# Mutating an antibody Fv against a PadR transcription regulator

The target is a transcription regulator PadR N-terminal domain-containing protein from Bacillota.

Target sequence (residues named without a prefix): MYFEGSELMNSQLKKGMLEYCVLATLRTSDSYGYQIIKDTSGVIDLSDSTLYPILKRLEKQEAIESYSVEHNGRLRKYYHLTETGLADIQGFLDDWQQVMTVYDYIKGAN

Starting Fv (heavy chain H: and light chain L:, each numbered sequentially): VH: QVQLVQSGAEVKKPGASVKVSCKAFGYTSTNYIIHWVRQAPGQGLEWVGWINMNKGQTRYAQKFQGRVTMTRDTSISTAYMELSRLRSDDTAVYYCARPDHSPVRALSSWGQGTMVTVSS VL: DIQMTQSPSSVSASVGDRVTIACQASQYIYDHLNWYQQRPGKAPQLLIYKANLLKSGVPSRFSGSGSGTDFTLTINSLQPEDFATYYCQQDYELRRTFGGGTKLEIK

Folding the sequences together gives this model.
């Protein structure tokens, strides 16, 4: 399904939405950087240079936490969605419902 | 590590309100969620709602919507639950609870409980 | 809401017995299932999280299994201190829902 308004999106709005997409990938299970990029690719394109600042910010906000697991002889950093992160997702969805109400008003006033 | 200490038992008449406090020790961040859970005598555990200590955001079980208000005071790391228009079937032990740390969302820390008795 | 159905509601058993308790979710919750023990007059205590991981300090005679919608708590070789009420609880959603509880009584 195509997101038809994406090219007109305010850069601040897009930046905020990227963070929630990252959080959403962690809702069902813990994940790691490469897998997060793969899991979001159907909705958004993330690069390493975009993803890791987001992860650092989310970790500082305690929306996610990290831990290391040995994988193929190397340590791999995994991320876990915290209670706060789950609440942030829910808050975004609540806020988005209000955005849709405004959208409907604007659309009907055309 | 996280310790939750609740206010003492309360006896109330029907129609009154009660406000229970839950103070957190042993954690320096206010960026966490407090859950409230109650248990009537001889009954199971019933989720009442949650409050985000940092943002003050709340969610309540539909059963309590309109009668419960959850607040917090971040300066003293304390959450509050106020239940109004009390009925006899609100007689229960009220617990606050939260996860201690990642990777777990399980409620690993519980307050000692506050008995609220509603009787004529 | 995600409903949690726990069975049986009570069990009579002897020290040394093996007991199993079942918990079923009304929707798919992956491994987001916890088990609590509650002794009379005390707050619940976490036993198992993420369906099968023992909390630190919980004896190895406790084990959890299952995923999706069907979960089991098993207590091998019951001890006198294990006679209590047990609850399952989902944390897939931020709102929590508990099973109805299983009271484990001495036979």
């Amino acid at each position: 399904m195509y997101f038809e308004g994406s090219e007109l999106m305010n850069s601040q709005l897009k930046k905020g939405m990227l963070e929630y997409c990252v959080l959403a990938t962690l809702r069902t299970s813990d994940s790691y950087g490469y897998q997060i990029i793969k899991d979001t690719s159907g909705v958004i394109d993330l690069s390493d240079s975009t993803l890791y600042p987001i992860l650092k910010r989310l970790e500082k906000q305690e929306a996610i936490e990290s831990y290391s697991v040995e994988h193929n002889g190397r340590l791999r950093k995994y991320y876990h969605l915290t209670e706060t992160g789950l609440a942030d997702i829910q808050g975004f969805l609540d806020d988005w419902q209000q955005v849709m109400t405004v959208y409907d008003y604007i659309k009907g006033a055309n | 590590q996280v310790q939750l200490v609740q206010s003492g038992a309360e006896v109330k008449k029907p129609g009154a309100s009660v406000k229970v406090s839950c103070k957190a020790f042993g954690y320096t961040s206010t960026n966490y969620i407090i859950h409230w859970v109650r248990q009537a005598p001889g009954q199971g555990l019933e989720w009442v709602g949650w409050i985000n200590m940092n943002k003050g955001q709340t969610r309540y079980a539909q059963k309590f919507q309109g009668r419960v208000t959850m607040t917090r005071d971040t300066s003293i790391s304390t959450a509050y639950m106020e239940l109004s228009r009390l009925r006899s079937d609100d007689t229960a032990v009220y617990y606050c609870a939260r996860p201690d740390h990642s990777p777990v969302r399980a409620l690993s820390s519980w307050g000692q409980g506050t008995m609220v008795t509603v009787s004529s | 809401d995600i409903q949690m159905t726990q069975s049986p509601s009570s069990v009579s058993a002897s020290v040394g017995d093996r007991v199993t308790i079942a918990c079923q979710a009304s929707q798919y919750i992956y491994d987001h299932l916890n088990w609590y023990q509650q002794r009379p007059g005390k707050a619940p205590q976490l036993l198992i999280y993420k369906a099968n991981l023992l909390k630190s300090g919980v004896p190895s005679r406790f084990s959890g299994s299952g995923s999706g919608t069907d979960f089991t708590l098993t207590i091998n070789s019951l001890q006198p201190e294990d006679f209590a009420t047990y609850y399952c609880q989902q944390d897939y959603e931020l709102r929590r829902t508990f099973g109805g509880g299983t009271k484990l009584e001495i036979k």

All structures and binding effects described here come from computation, and none has been measured.

## H:Pro103 to Tyr

The first mutant changes H:Pro103 to Tyr in CDR-H3, where the proline rests against His80 and hydrogen-bonds to it through its backbone. Predicted affinity for the target improves, and this mutant becomes the parent, the design on which further mutations are made.

The tyrosine makes no lasting contact with the target, but nearby H:His101 now touches Glu65 and hydrogen-bonds to it. The benefit may be indirect, with the loop settling differently once the rigid proline is gone.

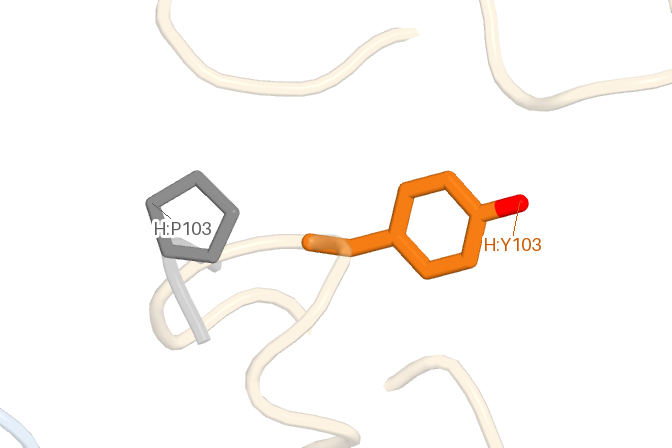
H:Pro103 to Tyr, with the old binder overlaid on the new pose, the old side chain gray and the new one orange; target residues, blue in other close-ups, are too distant to be drawn. Each close-up shows one of several predicted models, with close polar atoms joined by dashes; the discussion ignores those that don't recur across predictions.

## H:His101 to Ser

H:His101 in CDR-H3 lies against Glu65 and Thr82 and hydrogen-bonds to the glutamate. After its mutation to Ser, predicted binding is greatly reduced, so the parent stays.

The mutant cannot be placed reliably on the target, leaving its contacts unknown. Serine may simply be too short to reach Glu65.

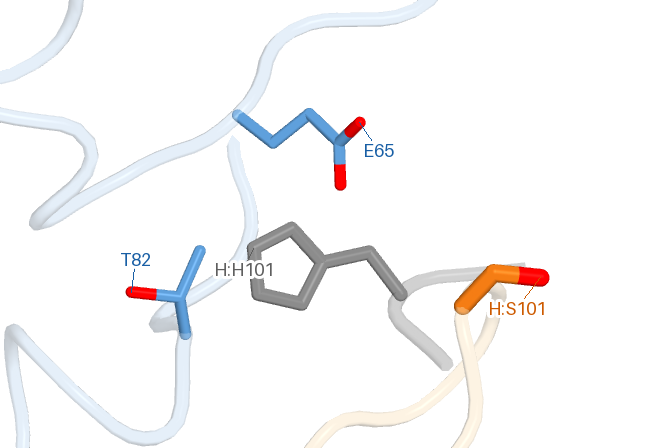
H:His101 to Ser, overlaid on the parent's pose beside target Glu65 and Thr82.

## H:Pro99 to Arg

Next comes H:Pro99 to Arg, at a CDR-H3 position that touches Glu83. Relative to the parent, this strengthens the modelled association, and the mutation is kept.

The arginine still touches Glu83, reaches Thr82 and forms a salt bridge with Glu65. A long, positive side chain suits this acidic patch, which probably outweighs the loss of packing between L:Tyr92 and Arg27.

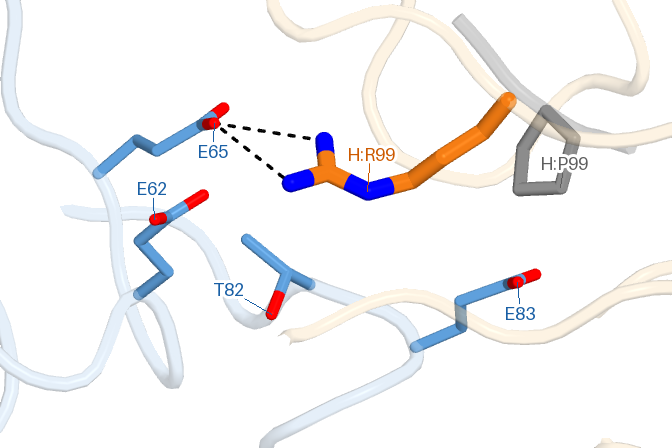
H:Pro99 to Arg, with target Glu62, Glu65, Thr82 and Glu83.

## H:Ile33 to Leu

In CDR-H1, H:Ile33 sits against Glu83. With Leu in its place, the computed interaction keeps about the strength of the parent's, and the mutation is not adopted.

Leucine makes the same contact, although H:Asn31 slips away from Glu62. The two isomers appear to fill this space about equally well.

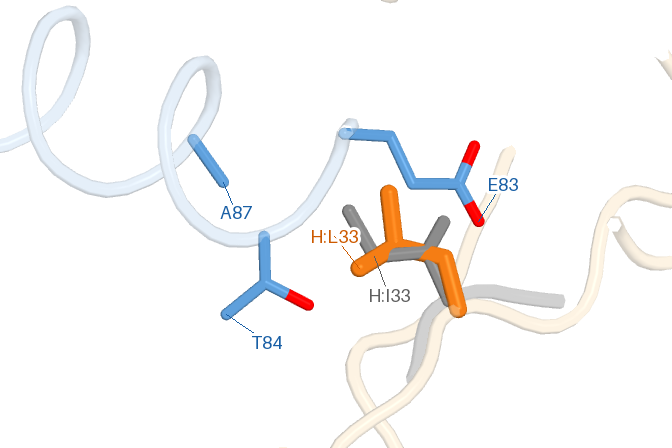
H:Ile33 to Leu, with target Glu83, Thr84 and Ala87.

## H:Asn52 to Tyr and H:Arg99 to Leu

This mutant pairs H:Asn52 to Tyr in CDR-H2 with H:Arg99 to Leu. The asparagine only grazes Ala87, while the arginine bridges to Glu65 and lies along Thr82 and Glu83. Think of the pair as a large downgrade to predicted binding; neither mutation is kept.

No dependable model of the complex emerges. A hydrophobic leucine among glutamates is a plausible cause, but the bulky tyrosine could also contribute.

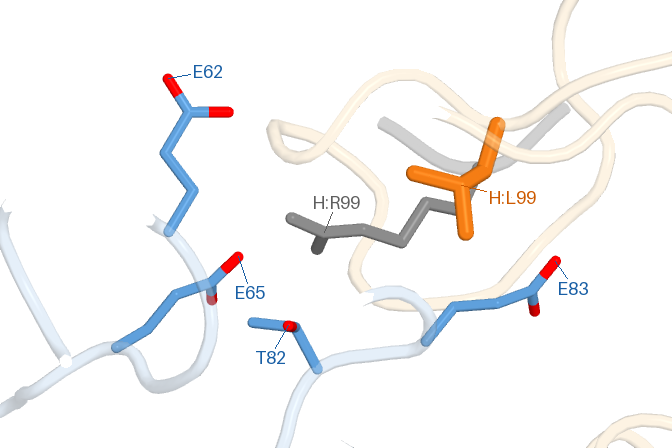
H:Arg99 to Leu, with target Glu62, Glu65, Thr82 and Glu83.

## H:Ile33 to His and H:Val104 to Asp

Two hydrophobic residues turn polar: H:Ile33, which touches Glu83, becomes His, and H:Val104, which touches His80 from CDR-H3, becomes Asp. Predicted affinity worsens sharply, and the parent stands.

The histidine contacts Glu83 and Thr84, and the aspartate touches His80 and hydrogen-bonds to it. H:Trp50 gains Ala87, while L:Leu94 trades Glu83 for Gln90. These contacts do not explain the drop, though the cost of stripping water from polar groups might.

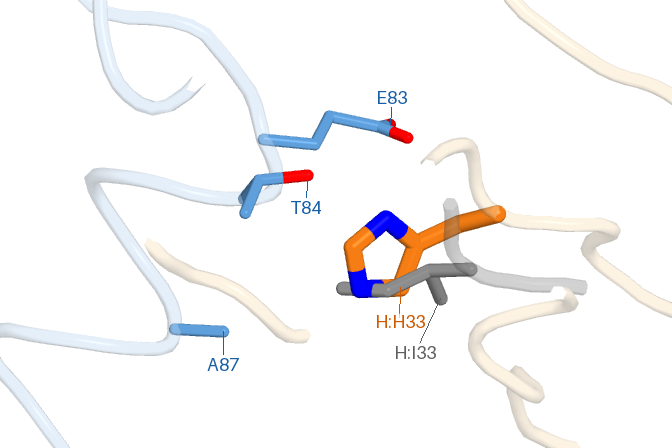
H:Ile33 to His, with target Glu83, Thr84 and Ala87.

## H:Arg105 to Phe

H:Arg105 in CDR-H3 hydrogen-bonds to the backbone of Leu81 and lies across Thr82, Glu83 and Leu86. After its mutation to Phe, modelled binding is reduced, so the arginine stays.

The ring touches all four residues but cannot donate the hydrogen bond. H:Asn31 gains hydrogen bonds to Glu62 and Thr84, and H:His101 meets His80. However, H:Ser29 loses its bond to Glu62, and Glu65 loses both its salt bridge with H:Arg99 and its hydrogen bond with H:His101. The new contacts apparently cannot repay these polar losses.

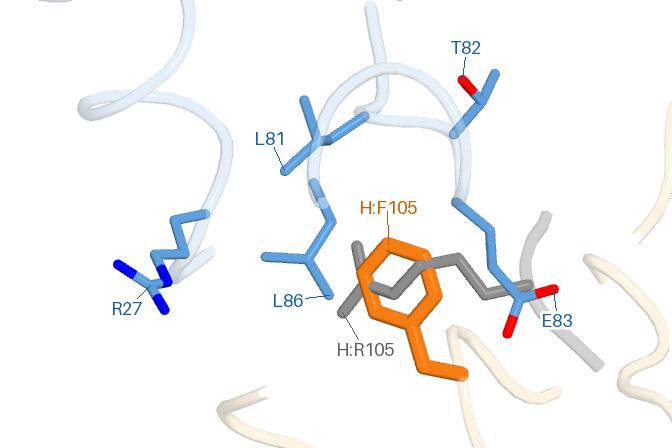
H:Arg105 to Phe, with target Arg27, Leu81, Thr82, Glu83 and Leu86.

## H:Gln57 to Glu and H:Arg99 to Leu

Here H:Gln57 to Glu, at a CDR-H2 position with no stable target contact, accompanies H:Arg99 to Leu, which replaces the salt-bridge partner of Glu65. Together they greatly weaken the predicted association, and both are dropped.

The bound arrangement is too uncertain to read. Both mutations make the binder more negative against an acidic surface, which may explain the result. Two poor mutants now share H:Leu99, casting suspicion on it, although neither tests it alone.

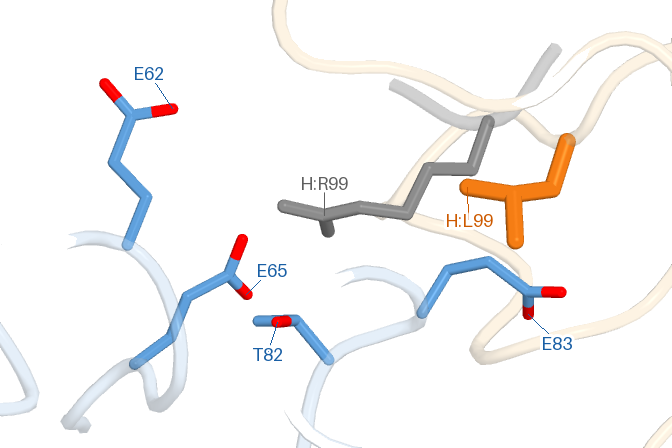
H:Arg99 to Leu, shown among target Glu62, Glu65, Thr82 and Glu83.

## H:His35 to Arg and H:Arg105 to Asn

H:His35 in CDR-H1, which hydrogen-bonds to Glu83, becomes Arg, while H:Arg105, which bonds to the Leu81 backbone, becomes Asn. The computed interaction roughly matches the parent's in strength, and the parent is retained.

H:Arg35 forms a salt bridge with Glu83. H:Asn105 hydrogen-bonds to the backbones of Leu81 and Glu83 but falls short of Leu86, and L:Leu94 loses touch with Glu83. The polar gains may offset the lost packing.

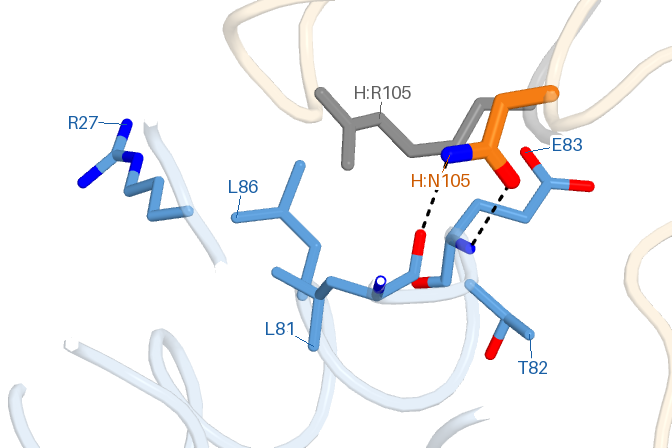
H:Arg105 to Asn, with target Arg27, Leu81, Thr82, Glu83 and Leu86.

## H:Asn31 to Ser

H:Asn31 to Ser shortens a CDR-H1 side chain that touches Glu62 and hydrogen-bonds to the Gln61 backbone. Think of it as neutral for predicted binding; it is not carried forward.

The serine gives up both contacts, but its backbone hydrogen-bonds to Thr84, seemingly an even trade.

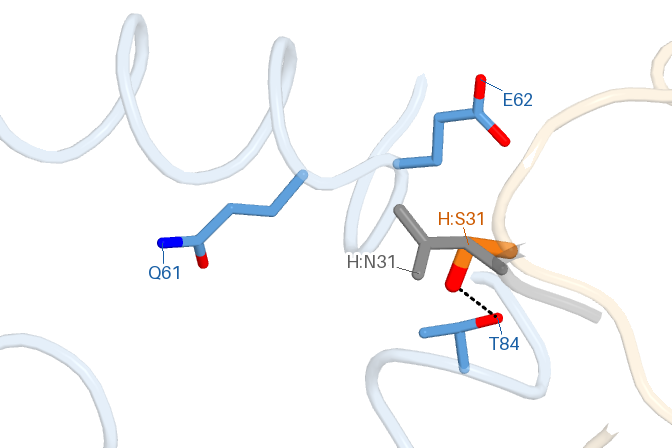
H:Asn31 to Ser, with target Gln61, Glu62 and Thr84.

## H:His101 to Lys and H:Val104 to Phe

This CDR-H3 mutant combines H:His101 to Lys with H:Val104 to Phe. The histidine touches and hydrogen-bonds to Glu65, and the valine rests on His80. Predicted affinity improves, making this the new parent.

The lysine stays against Glu65 without the hydrogen bond, the phenylalanine covers both Tyr67 and His80, and H:Asn31 loses contact with Glu62. Broader aromatic packing and extra positive charge could each help, but this mutant cannot separate them.

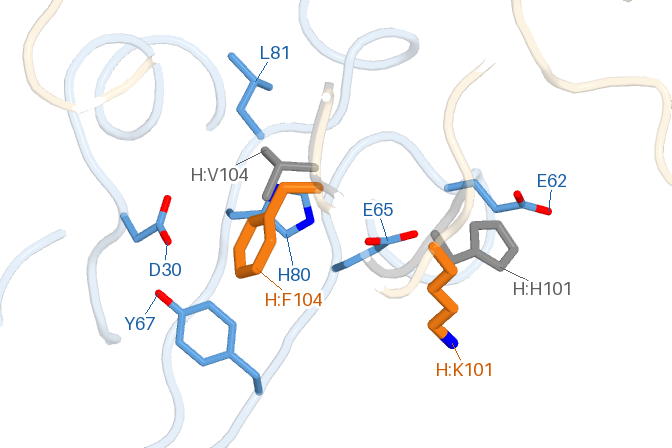
H:His101 to Lys and H:Val104 to Phe, with target residues including Glu65, Tyr67 and His80.

## H:Leu107 to Ser and L:Tyr92 to Leu

H:Leu107 in CDR-H3, with no persistent target contact, becomes Ser. L:Tyr92 in CDR-L3, which only brushes Arg27, Thr28 and Leu86, becomes Leu. Binding after these mutations is predicted to improve, and both join the parent.

Neither new residue engages the target more than the old one did. Elsewhere, H:Trp50 meets Ala87, H:Arg59 hydrogen-bonds to Gln90, and H:Arg105 adds a bond to the Arg27 backbone. One or both mutations may let the Fv seat more closely.

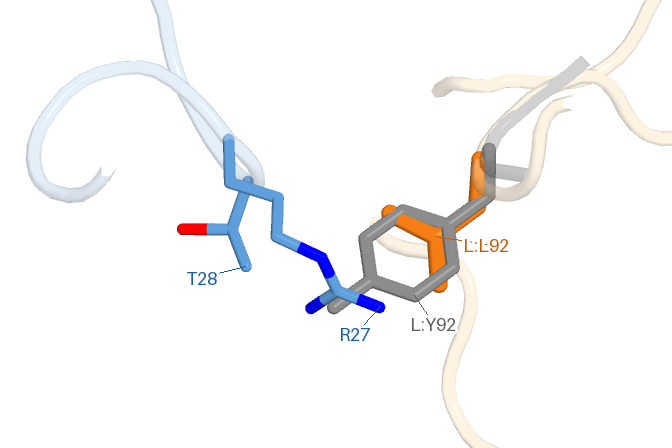
L:Tyr92 to Leu, with target Arg27 and Thr28.

## H:Phe104 to Gly

H:Phe104 to Gly removes the ring lying against Tyr67 and His80. Relative to the parent, this weakens the modelled association, so the phenylalanine remains.

Glycine scarcely reaches His80, and the bond from H:Arg59 to Gln90 disappears. This single mutation suggests that the ring's packing matters, though glycine may also loosen the loop.

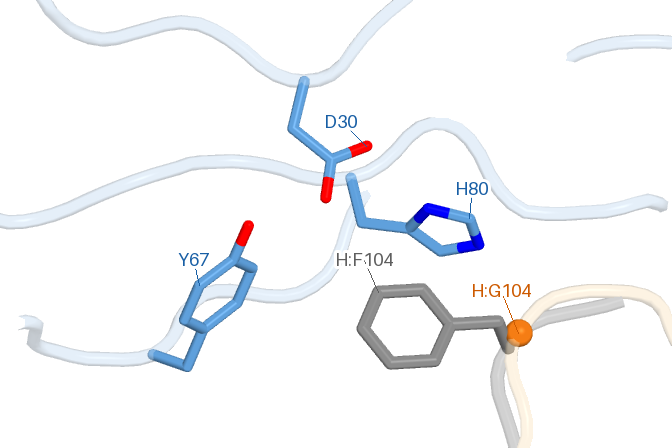
H:Phe104 to Gly, with target Asp30, Tyr67 and His80.

## L:Leu94 to Glu

L:Leu94 in CDR-L3 nestles against Glu83, Leu86 and Ala87 on a target helix. With Glu there, the predicted interaction loses strength against the parent, and the mutant is set aside.

The glutamate touches Leu86 and Gln90 but leaves Glu83 and Ala87. Hydrogen bonds also vanish between H:Asn31 and Thr84, H:Arg59 and Gln90, and H:Arg105 and Arg27. A carboxylate is probably repelled by Glu83 and poorly matched to its nonpolar neighbors.

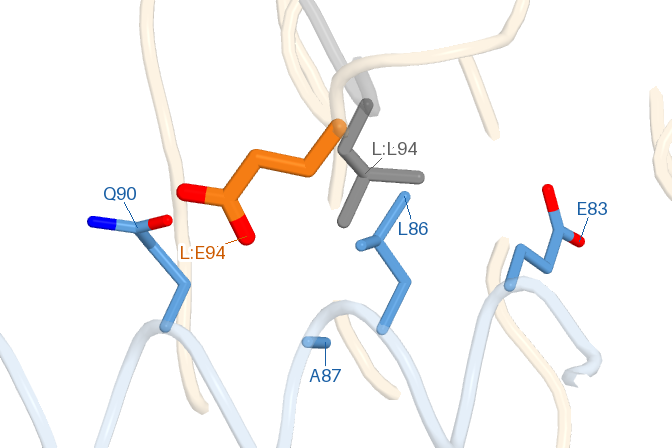
L:Leu94 to Glu, with target Glu83, Leu86, Ala87 and Gln90.

## H:Arg99 to His and H:Arg105 to Trp

H:Arg99, the salt-bridge partner of Glu65, becomes His, and H:Arg105, which bonds to the backbones of Arg27 and Leu81, becomes Trp. Think of this as a major downgrade to computed binding; the parent is unchanged.

The histidine hydrogen-bonds to Glu83 but misses Glu65. The tryptophan spreads over His80 through Glu83 and Leu86, keeping the bond to Leu81 but not Arg27. H:Asn31 and H:Ile33 gain packing against Thr84, yet the hydrogen bonds to Thr84 and Gln90 go, as does the contact of H:Phe104 with Tyr67. Losing two positive charges while adding bulk likely harms both attraction and fit.

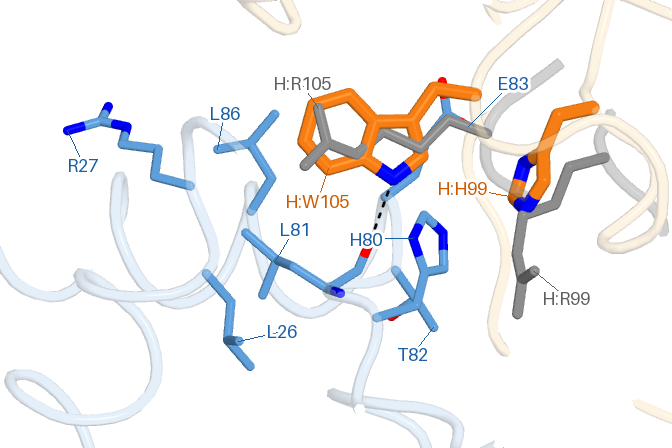
H:Arg99 to His and H:Arg105 to Trp, with target residues including Arg27, His80, Leu81 and Glu83.

## H:Ile33 to Leu and H:Arg105 to Tyr

This mutant joins H:Ile33 to Leu with H:Arg105 to Tyr. Both old residues touch Glu83, and the arginine also contacts Leu86 and the backbones of Arg27 and Leu81. Predicted affinity worsens, and neither mutation is kept.

The leucine still touches Glu83. The tyrosine bonds to the backbones of Leu81 and Thr82 but leaves Arg27 and Leu86. Contacts also lapse between H:Arg59 and Gln90, H:Phe104 and Tyr67, and L:His32 and Thr28. Since H:Ile33 to Leu alone is neutral in an earlier parent, the tyrosine is the likelier cause.

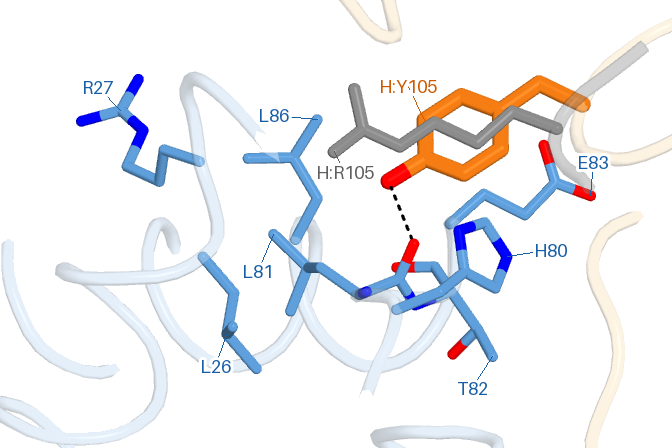
H:Arg105 to Tyr, with target residues including Arg27, Leu81, Thr82 and Leu86.

## The resulting design

The best design overall carries H:Pro99 to Arg, H:His101 to Lys, H:Pro103 to Tyr, H:Val104 to Phe, H:Leu107 to Ser and L:Tyr92 to Leu. It is predicted to bind far better than the starting Fv, and its interface is modelled with confidence.

Final sequence: VH: QVQLVQSGAEVKKPGASVKVSCKAFGYTSTNYIIHWVRQAPGQGLEWVGWINMNKGQTRYAQKFQGRVTMTRDTSISTAYMELSRLRSDDTAVYYCARRDKSYFRASSSWGQGTMVTVSS VL: DIQMTQSPSSVSASVGDRVTIACQASQYIYDHLNWYQQRPGKAPQLLIYKANLLKSGVPSRFSGSGSGTDFTLTINSLQPEDFATYYCQQDLELRRTFGGGTKLEIK

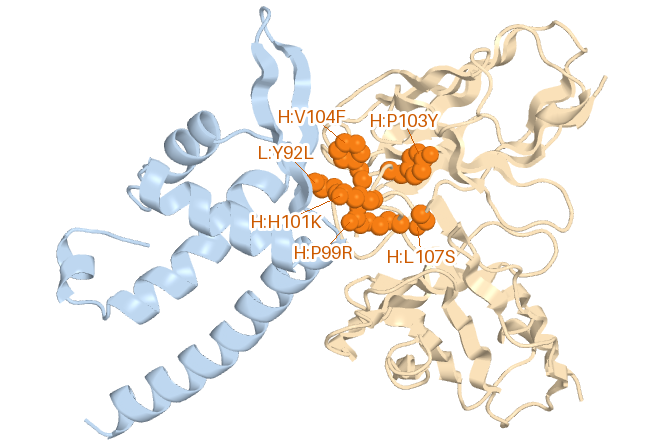
The whole final complex, with the target pale blue, the binder pale orange and side chains that differ from the start as orange spheres.

## What this target wants from a binder

The predictions favor positive charges and hydrogen-bond donors facing this acidic site. Glu83 is its center, held by H:His35 and L:Arg96 and flanked by H:Ile33, H:Arg99, H:Arg105 and L:Leu94. Further salt bridges, untested by mutation, join H:Lys55 to Asp88, H:Arg59 to Asp94 and L:Lys50 to Asp30.

In CDR-H3, the models prefer arginine at H:99 to pair with Glu65, a side chain at H:101 long enough to reach that glutamate, and phenylalanine at H:104 to cover Tyr67 and His80. At H:105 they favor arginine bonding to the target backbone, with asparagine tolerated alongside H:Arg35. Aliphatic residues suit H:33 and L:94, and H:31 accepts serine. Positions with little direct contact also deserve attention, as H:Tyr103 and the pair of H:Ser107 and L:Leu92 seem to help through other residues.

The predictions disfavor very small residues at H:101 or H:104, aromatic rings at H:105 and added negative charge, most clearly at L:94. Every mutant that replaces H:Arg99 also fares much worse in the models, though always with a second mutation present.